Our target is a protein from Kribbella that belongs to the YbaB/EbfC family of DNA-binding proteins. The site is largely helical, drawn from stretches near both ends of the chain, with leucines and other hydrophobic side chains lying among glutamates and glutamines.

Here is the target's sequence: MEPSELRLGQELAALGLHNELERSLSAINAVQAELDALTATVVSPDRLIKVTIGAHGDIRELEFDPDVFRAQDPQGLATAILATLSEASTAMAGKIAARYDDLKERLS

And here is our starting minibinder, 77 residues long: SEEAEEELRKLLKKALKILASYMKKNPEFGEIVDEYLERMLDRLEKVLKKLGVKDAEEFVEPPRKKLREIKEEAEEQ

This is the structural model for those sequences.
Amino acid sequence: MEPSELRLGQELAALGLHNELERSLSAINAVQAELDALTATVVSPDRLIKVTIGAHGDIRELEFDPDVFRAQDPQGLATAILATLSEASTAMAGKIAARYDDLKERLS
Amino acid sequence: SEEAEEELRKLLKKALKILASYMKKNPEFGEIVDEYLERMLDRLEKVLKKLGVKDAEEFVEPPRKKLREIKEEAEEQ
């Protein structure tokens, strides 16, 4: 193989890997930005409690319909809030898993 | 060419900085990036060897070393 043909092959291979790495870094940064903005919102079965959480376990919104205070005693309300939070956490875990699966596919 | 190699080295450094920034704070995300970088370095070495580059191992060793250092630092909590 002539030296000039070997260098051209090296340049084409390097360009291809460079372009792939650049696209992959863009995908990595995009998924991170998506995770930072990701939310999961869940409503209780009676629709009196609405919870929104972020991807880092942070509660961003907890909203009550005024009727919740007529429907529940204090212990019942606490239980309903915890159940709604648990459902929101499960929904968020699914959303995070889907984003990671997408990233793994884009990086493969 | 020397320009193409230098641009690739710069991109590898950027990728390693991303991994370092997230390996402790978001280990699951960091693991995904780490697995990708390990595959990319292996592929790069194989491609360079197939093209007859005698220094393929020397080209990929610095980023491999840095990758190992980042993982070791993340485990030292």

At the outset, the binder's first helix lies against the target's His18, Leu21, Leu25 and Gln32. Its second runs from the target's Tyr100, past Ile28 and Ser24, to Leu17 and Gln10. Every structure and every effect on binding here is computed rather than measured. All mutations are in the binder, and we compare each mutant with the parent, meaning the best design so far.

We begin with leucine 11 to tyrosine and asparagine 26 to serine. Computed binding goes down. Leu11 rests against the target's His18 and Leu21; tyrosine keeps His18 but trades Leu21 for Glu22 and Leu25. Ser26 preserves the hydrogen bond to target Tyr100, while the binder's Ser1 and Ala15 lose their contacts. The larger ring may shift the first helix, though we cannot separate the two mutations. Neither is kept.

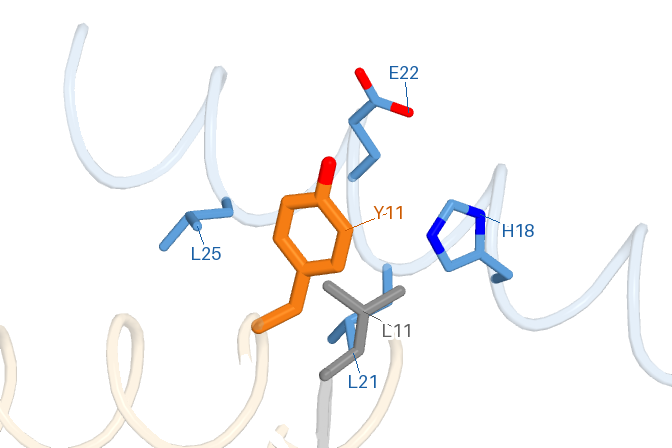
Leucine 11 to tyrosine, with the old side chain in gray, the new one in orange, and target His18, Leu21, Glu22 and Leu25 in blue. Dashes in these pictures mark polar contacts in a single prediction; only those that persist from model to model count as bonds in the text.

Now take tyrosine 36 to glutamate. Predicted affinity rises, and this mutant becomes the parent. Like the tyrosine, Glu36 hydrogen-bonds to target Ser24 and touches Leu107, but it meets Ile28 in place of Leu21. Elsewhere, the binder's Ser21 and Tyr22 gain hydrogen bonds to target Gln32 and the backbone of Ile28, respectively. The benefit may therefore lie in how the whole binder settles.

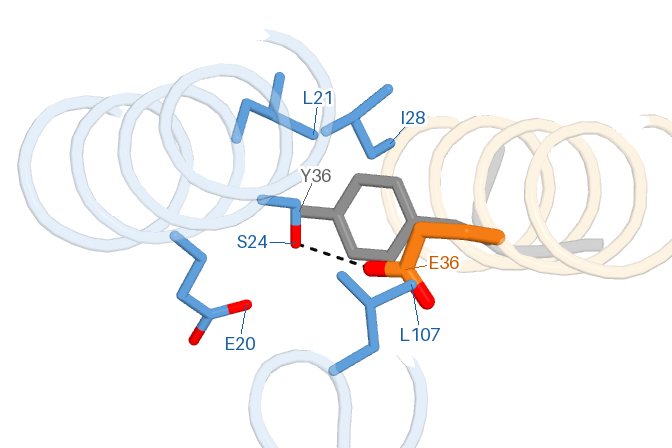
Tyrosine 36 to glutamate, among target Glu20, Leu21, Ser24, Ile28 and Leu107.

Next come tyrosine 22 to isoleucine and methionine 40 to tyrosine, for a predicted gain. Ile22 gives up the tyrosine's hydrogen bonding and only grazes target Ile28 and Gln32. On the second helix, Met40 lies against target Leu21 and Leu25, whereas Tyr40 spans Leu17, Glu20 and Leu21 and hydrogen-bonds to the backbone of Leu17. A ring with a polar tip plausibly suits that mixed surface, but either mutation could be responsible. Both go into the parent.

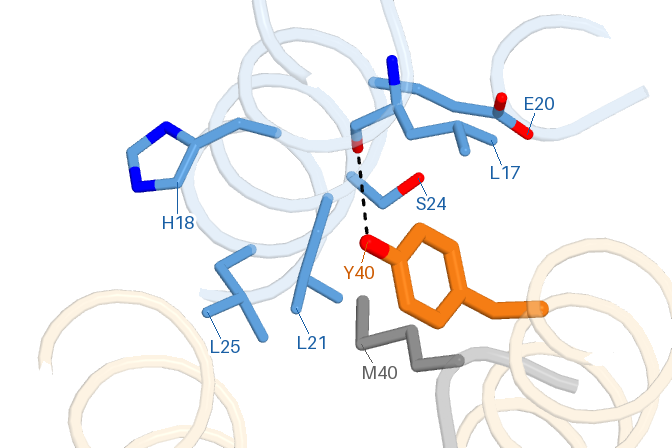
Methionine 40 to tyrosine, beside target Leu17, Glu20, Leu21 and Leu25.

With leucine 11 to isoleucine and isoleucine 18 to glutamine, predicted affinity falls sharply. In the parent, Leu11 nestles among target His18, Leu21, Glu22 and Leu25, and Ile18 skims Leu25, Ile28 and Asn29. The mutant cannot be placed reliably, so we have no new contacts to read. Altered branching at one position, or added polarity at the other, may spoil this hydrophobic face.

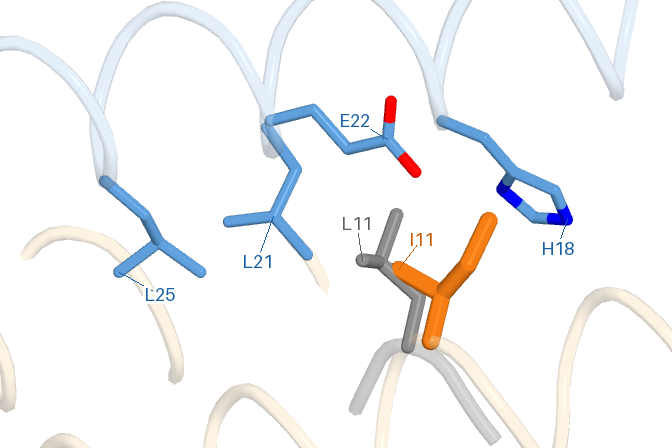
Leucine 11 to isoleucine, with target His18, Leu21, Glu22 and Leu25.

What about serine 1 to lysine with glutamate 36 to tryptophan? Computed binding is about the same, and the parent stands. Neither residue at position 1 holds a lasting contact. Trp36 removes a negative charge that now sits near target Glu20, and adds contact with Leu21 and Ile28, but it loses the hydrogen bond to Ser24. Those effects may cancel.

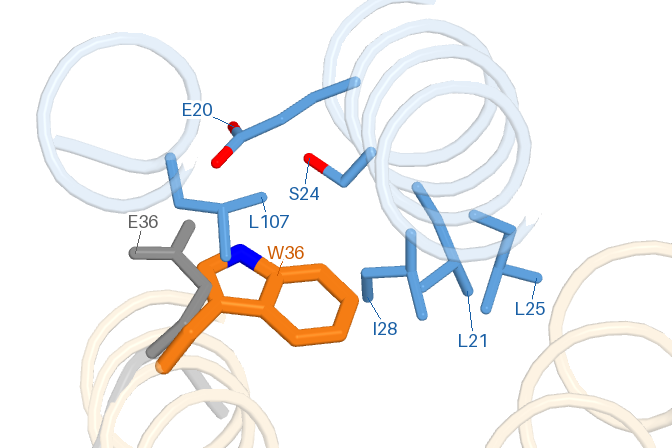
Glutamate 36 to tryptophan, among target Glu20, Leu21, Ser24, Ile28 and Leu107.

Isoleucine 32 to aspartate, together with valine 33 to tyrosine, brings a large predicted loss. The parent's Ile32 leans on target Tyr100 and Lys104, and its Val33 on target Ile28. No trustworthy arrangement emerges for the mutant. Burying a charge at 32 could be costly, as could forcing a ring into the space of a valine.

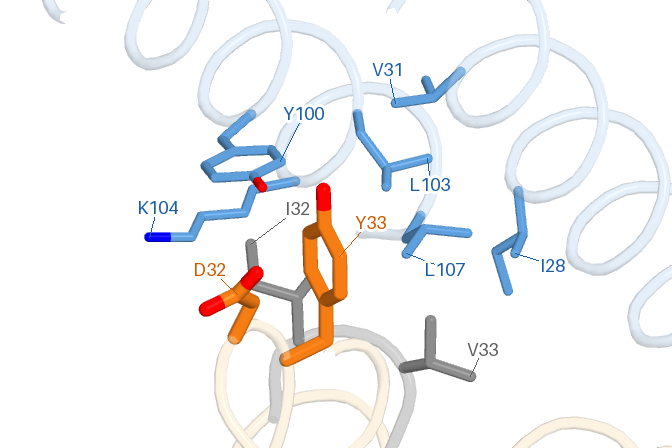
Isoleucine 32 to aspartate and valine 33 to tyrosine, laid onto the parent's pose near target Ile28, Tyr100 and Lys104.

Pair valine 33 to tyrosine with leucine 11 to alanine instead, and computed binding again goes far down. The binder's placement is uncertain here too. Alanine is probably too short to cover the patch between target His18 and Leu25 as Leu11 does. Tyr33 is common to this mutant and the previous one, which makes it a suspect, but neither tests it alone.

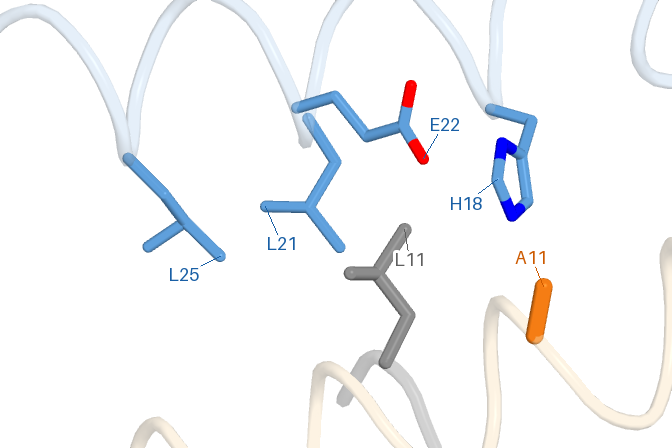
Leucine 11 to alanine, facing target His18, Leu21, Glu22 and Leu25.

Now we have glutamate 2 to valine and glutamate 36 to tyrosine. Computed binding goes up, and both are carried forward. Position 2 has no stable contact before or after. The restored Tyr36 keeps target Ser24 and Leu107 as partners, and replaces a likely repulsion from Glu20 with a hydrogen bond. Remember that the opposite swap is favored in the starting design. The preference may depend on neighbors, since Tyr40 is now one helical turn away, although Val2 could also contribute.

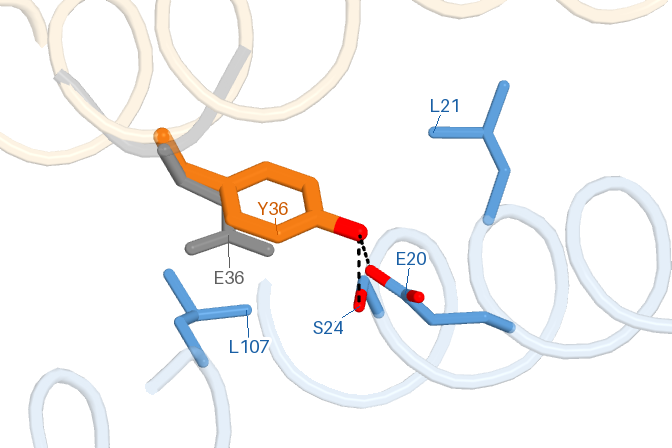
Glutamate 36 to tyrosine, with target Glu20, Leu21, Ser24 and Leu107.

Valine 47 to methionine leaves predicted affinity essentially unchanged. Val47 touches target Leu17, and the longer methionine reaches Ala13 as well. Either hydrophobic side chain seems adequate, and the parent keeps valine.

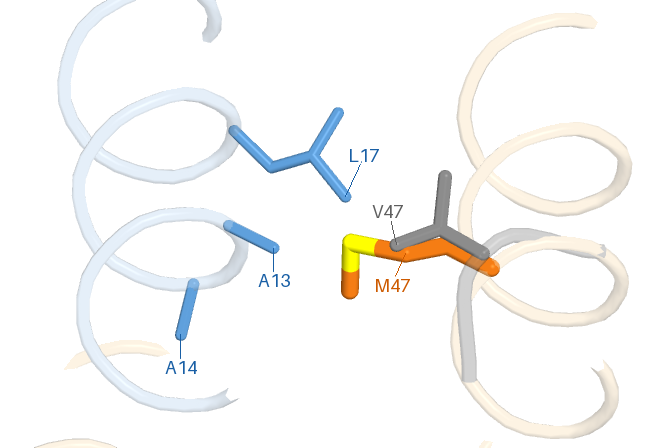
Valine 47 to methionine, near target Ala13, Ala14 and Leu17.

For glutamate 28 to aspartate, computed binding holds steady. Glu28 lies along target Tyr100, which the shorter aspartate hardly reaches. That suggests this particular contact contributes little. We stay with glutamate.

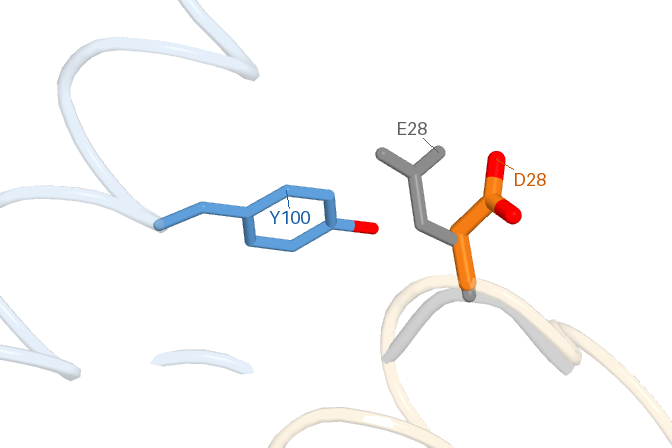
Glutamate 28 to aspartate, beside target Tyr100.

The next mutant combines serine 1 to glutamine with phenylalanine 29 to tryptophan, and the predicted loss is large. Gln1 lets go of target Glu11. Phe29 sits in a pocket formed by the target's Ile28, Val31, Gln32, Leu35, Tyr100 and Leu103. Tryptophan leaves Ile28, Gln32 and Tyr100 for Ile96 and Arg99, hydrogen-bonding to the backbone of Ile96. Meanwhile, the binder's Leu11 and Ala15 both lose target Leu25. A reasonable inference is that the bigger ring fits poorly and displaces the binder, though Gln1 may share the blame.

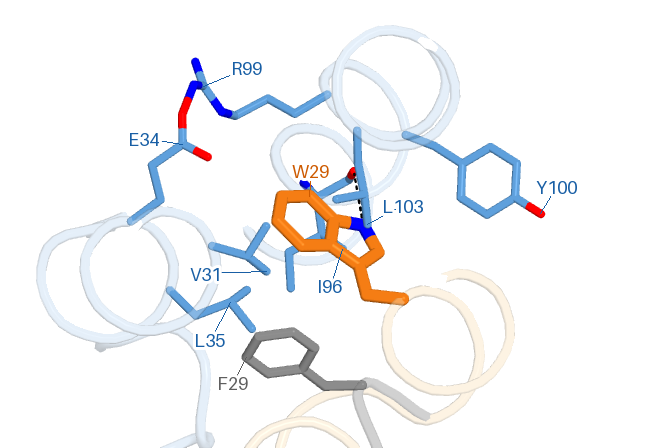
Phenylalanine 29 to tryptophan, among target Val31, Leu35, Ile96, Arg99, Tyr100 and Leu103.

Change isoleucine 22 to asparagine, and predicted affinity falls. Ile22 only brushes target Ile28 and Gln32, whereas Asn22 makes a hydrogen bond to Gln32. However, the binder's Asn26 loses its own bond to target Tyr100. The new bond may not repay that loss and the cost of stripping water from an amide.

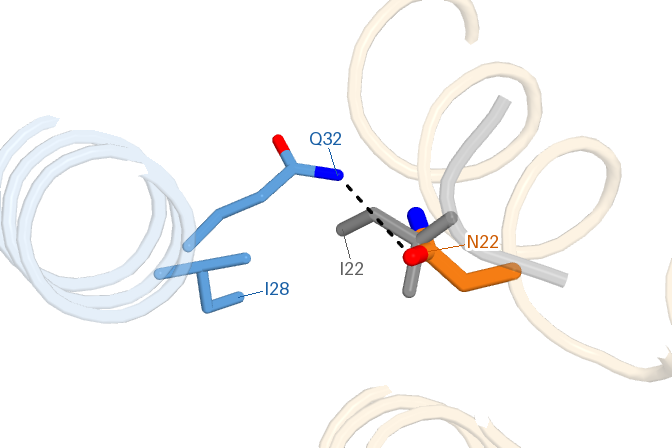
Isoleucine 22 to asparagine, next to target Ile28 and Gln32.

Valine 53 to tyrosine makes no real difference to computed binding. From the loop after the second helix, valine grazes target Gln10, and tyrosine just as lightly meets target Arg7 and Leu8. The position looks peripheral, and valine stays.

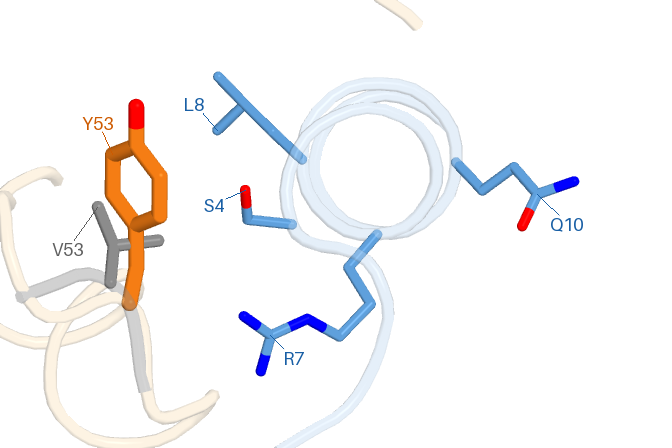
Valine 53 to tyrosine, near target Ser4, Arg7, Leu8 and Gln10.

With tyrosine 40 to phenylalanine and leucine 51 to tyrosine, predicted affinity stays level, so neither is adopted. Phe40 still covers target Leu17, Glu20 and Leu21 without the backbone hydrogen bond, hinting that the ring matters more than the hydroxyl. Tyr51 retains leucine's contact and backbone hydrogen bond with target Gln10, and extends to Gly9 and Ala13 with no evident reward.

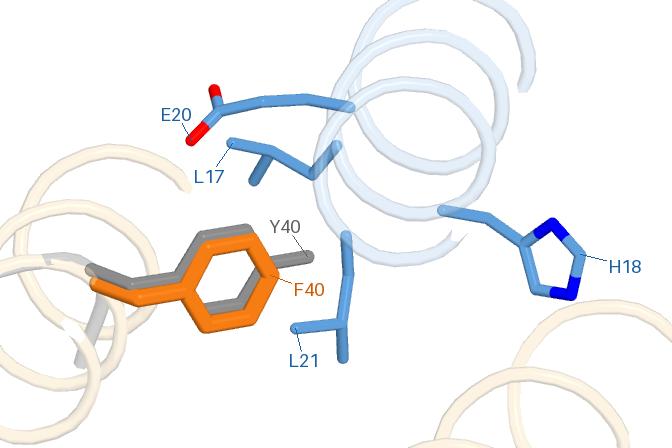
Tyrosine 40 to phenylalanine, against target Leu17, His18, Glu20 and Leu21.

Serine 1 to asparagine plus valine 53 to asparagine gives neither a predicted gain nor a loss. Ser1 touches and hydrogen-bonds to target Glu11, and Asn1 holds that partner through a backbone hydrogen bond. Asn53, like valine, scarcely meets target Gln10. These edge positions appear tolerant, and the parent is unchanged.

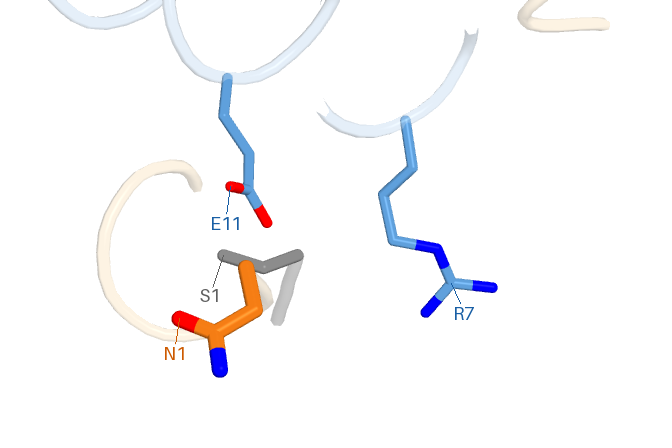
Serine 1 to asparagine, by target Arg7 and Glu11.

When serine 1 to asparagine comes with asparagine 26 to isoleucine, computed binding goes down steeply. Ile26 cannot make the side-chain hydrogen bond to target Tyr100 and lies against Leu35 and His56 instead. The binder's Asn1 has no lasting contact this time, and its Ile18 loses target Leu25. Since Asn1 is tolerated in the previous mutant, Ile26 is the likelier cause, perhaps because this loop needs a polar link to the target.

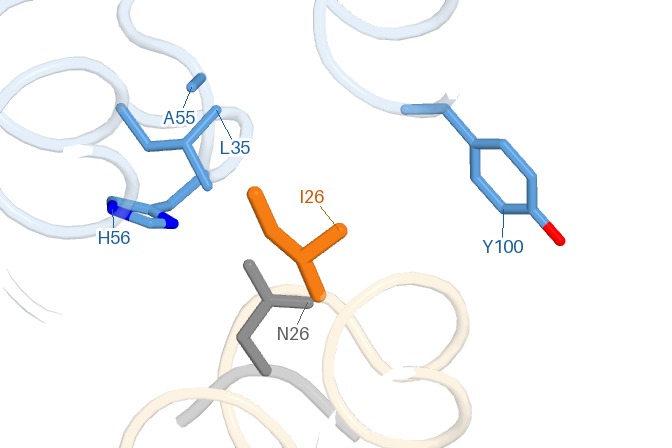
Asparagine 26 to isoleucine, with target Leu35, Ala55, His56 and Tyr100.

Then there is isoleucine 18 to valine, where predicted affinity hardly moves. Both side chains contact target Leu25, so the extra carbon seems dispensable. The parent retains isoleucine.

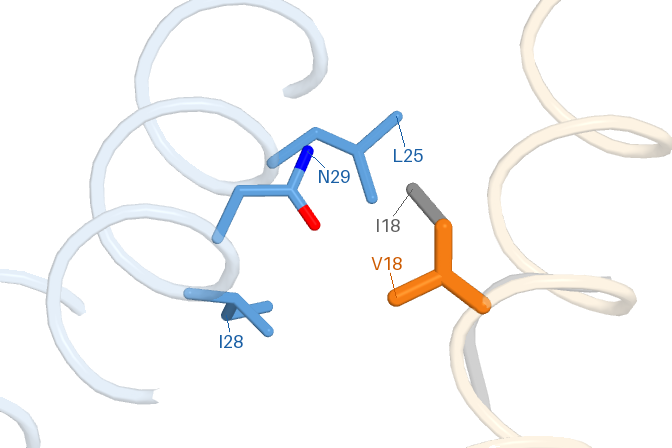
Isoleucine 18 to valine, facing target Leu25, Ile28 and Asn29.

Leucine 8 to phenylalanine, alongside tyrosine 40 to phenylalanine, leaves computed binding about where it is. The binder's Leu8 touches target His18, and Phe8 adds the target's Leu12 and Leu17. Phe40 again keeps the ring's contacts while losing the hydrogen bond. Wider contact brings no apparent advantage, and neither mutation is kept.

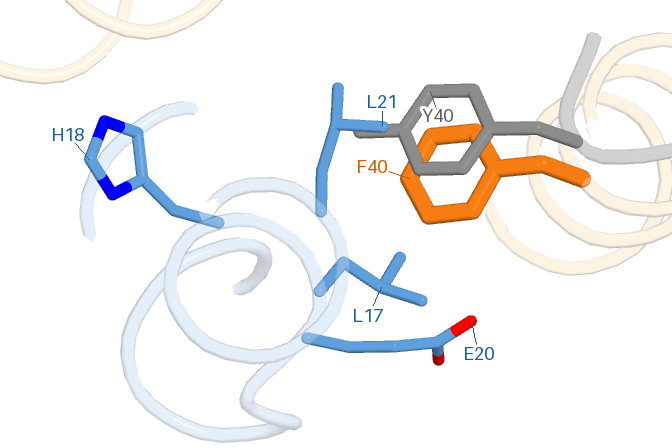
Tyrosine 40 to phenylalanine, beside target Leu17, His18, Glu20 and Leu21.

Consider isoleucine 18 to threonine with glutamate 28 to phenylalanine. The result is a predicted loss. Position 18 still meets target Leu25 and position 28 still meets target Tyr100, so the direct contacts do not explain it. Elsewhere, the binder's Leu11 loses target Leu25 and its Leu51 loses the backbone bond to target Gln10, although its Lys25 gains a salt bridge with target Asp36. Threonine resembles the tolerated valine in shape, so its polarity may be the trouble, but we cannot rule out Phe28.

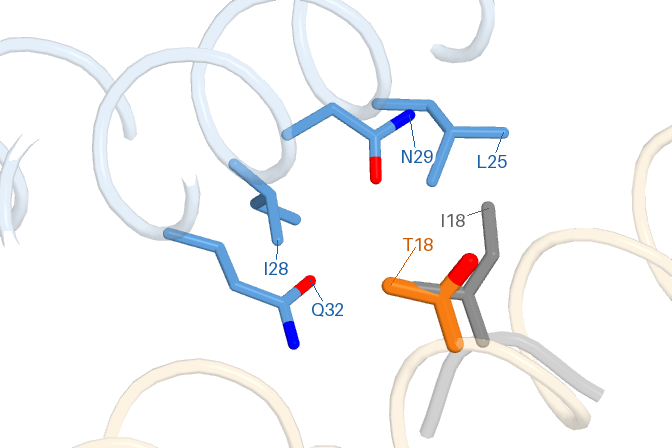
Isoleucine 18 to threonine, near target Leu25, Ile28, Asn29 and Gln32.

That leaves the current parent as the best design overall: SVEAEEELRKLLKKALKILASIMKKNPEFGEIVDEYLERYLDRLEKVLKKLGVKDAEEFVEPPRKKLREIKEEAEEQ

It differs from the start by glutamate 2 to valine, tyrosine 22 to isoleucine and methionine 40 to tyrosine, with position 36 back at tyrosine. Its computed binding is far better than the starting design's, and its interface is predicted with confidence.

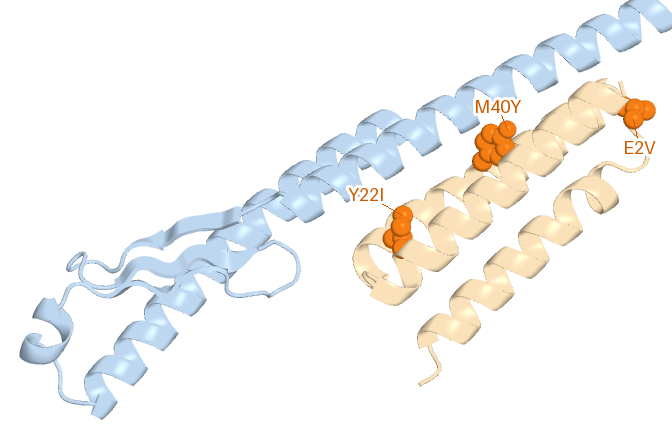
The whole final complex, with the target in pale blue, the binder in pale orange, and side chains that differ from the start as orange spheres.

So what does this target want from a binder? The predictions favor a hydrophobic face spread over two helices. On the first, Leu11 covers the target's patch around Leu21 and Leu25, supported by isoleucine or valine at binder position 18, while isoleucine does better than asparagine at 22. On the second, Phe29 fills the pocket between target Ile28 and Tyr100, with the compact, nonpolar Ile32 and Val33 of the binder alongside. An aromatic ring at 40, either tyrosine or phenylalanine, covers target Leu17 and Leu21.

Around that face, the favored design has well-placed polar groups: Asn26 bonds to target Tyr100, Tyr36 bonds to target Glu20 and Ser24, and Arg43, never varied here, pairs with that same glutamate. Binder positions 8, 47, 51 and 53 accept larger side chains without a predicted gain.

As for what to avoid, much of the evidence comes from paired mutations, so it is tentative. The predictions argue against replacing Leu11, adding bulk at 29 or 33, putting polar or charged groups at 18 or 32, and trading the hydrogen bond at 26 for a hydrophobic side chain.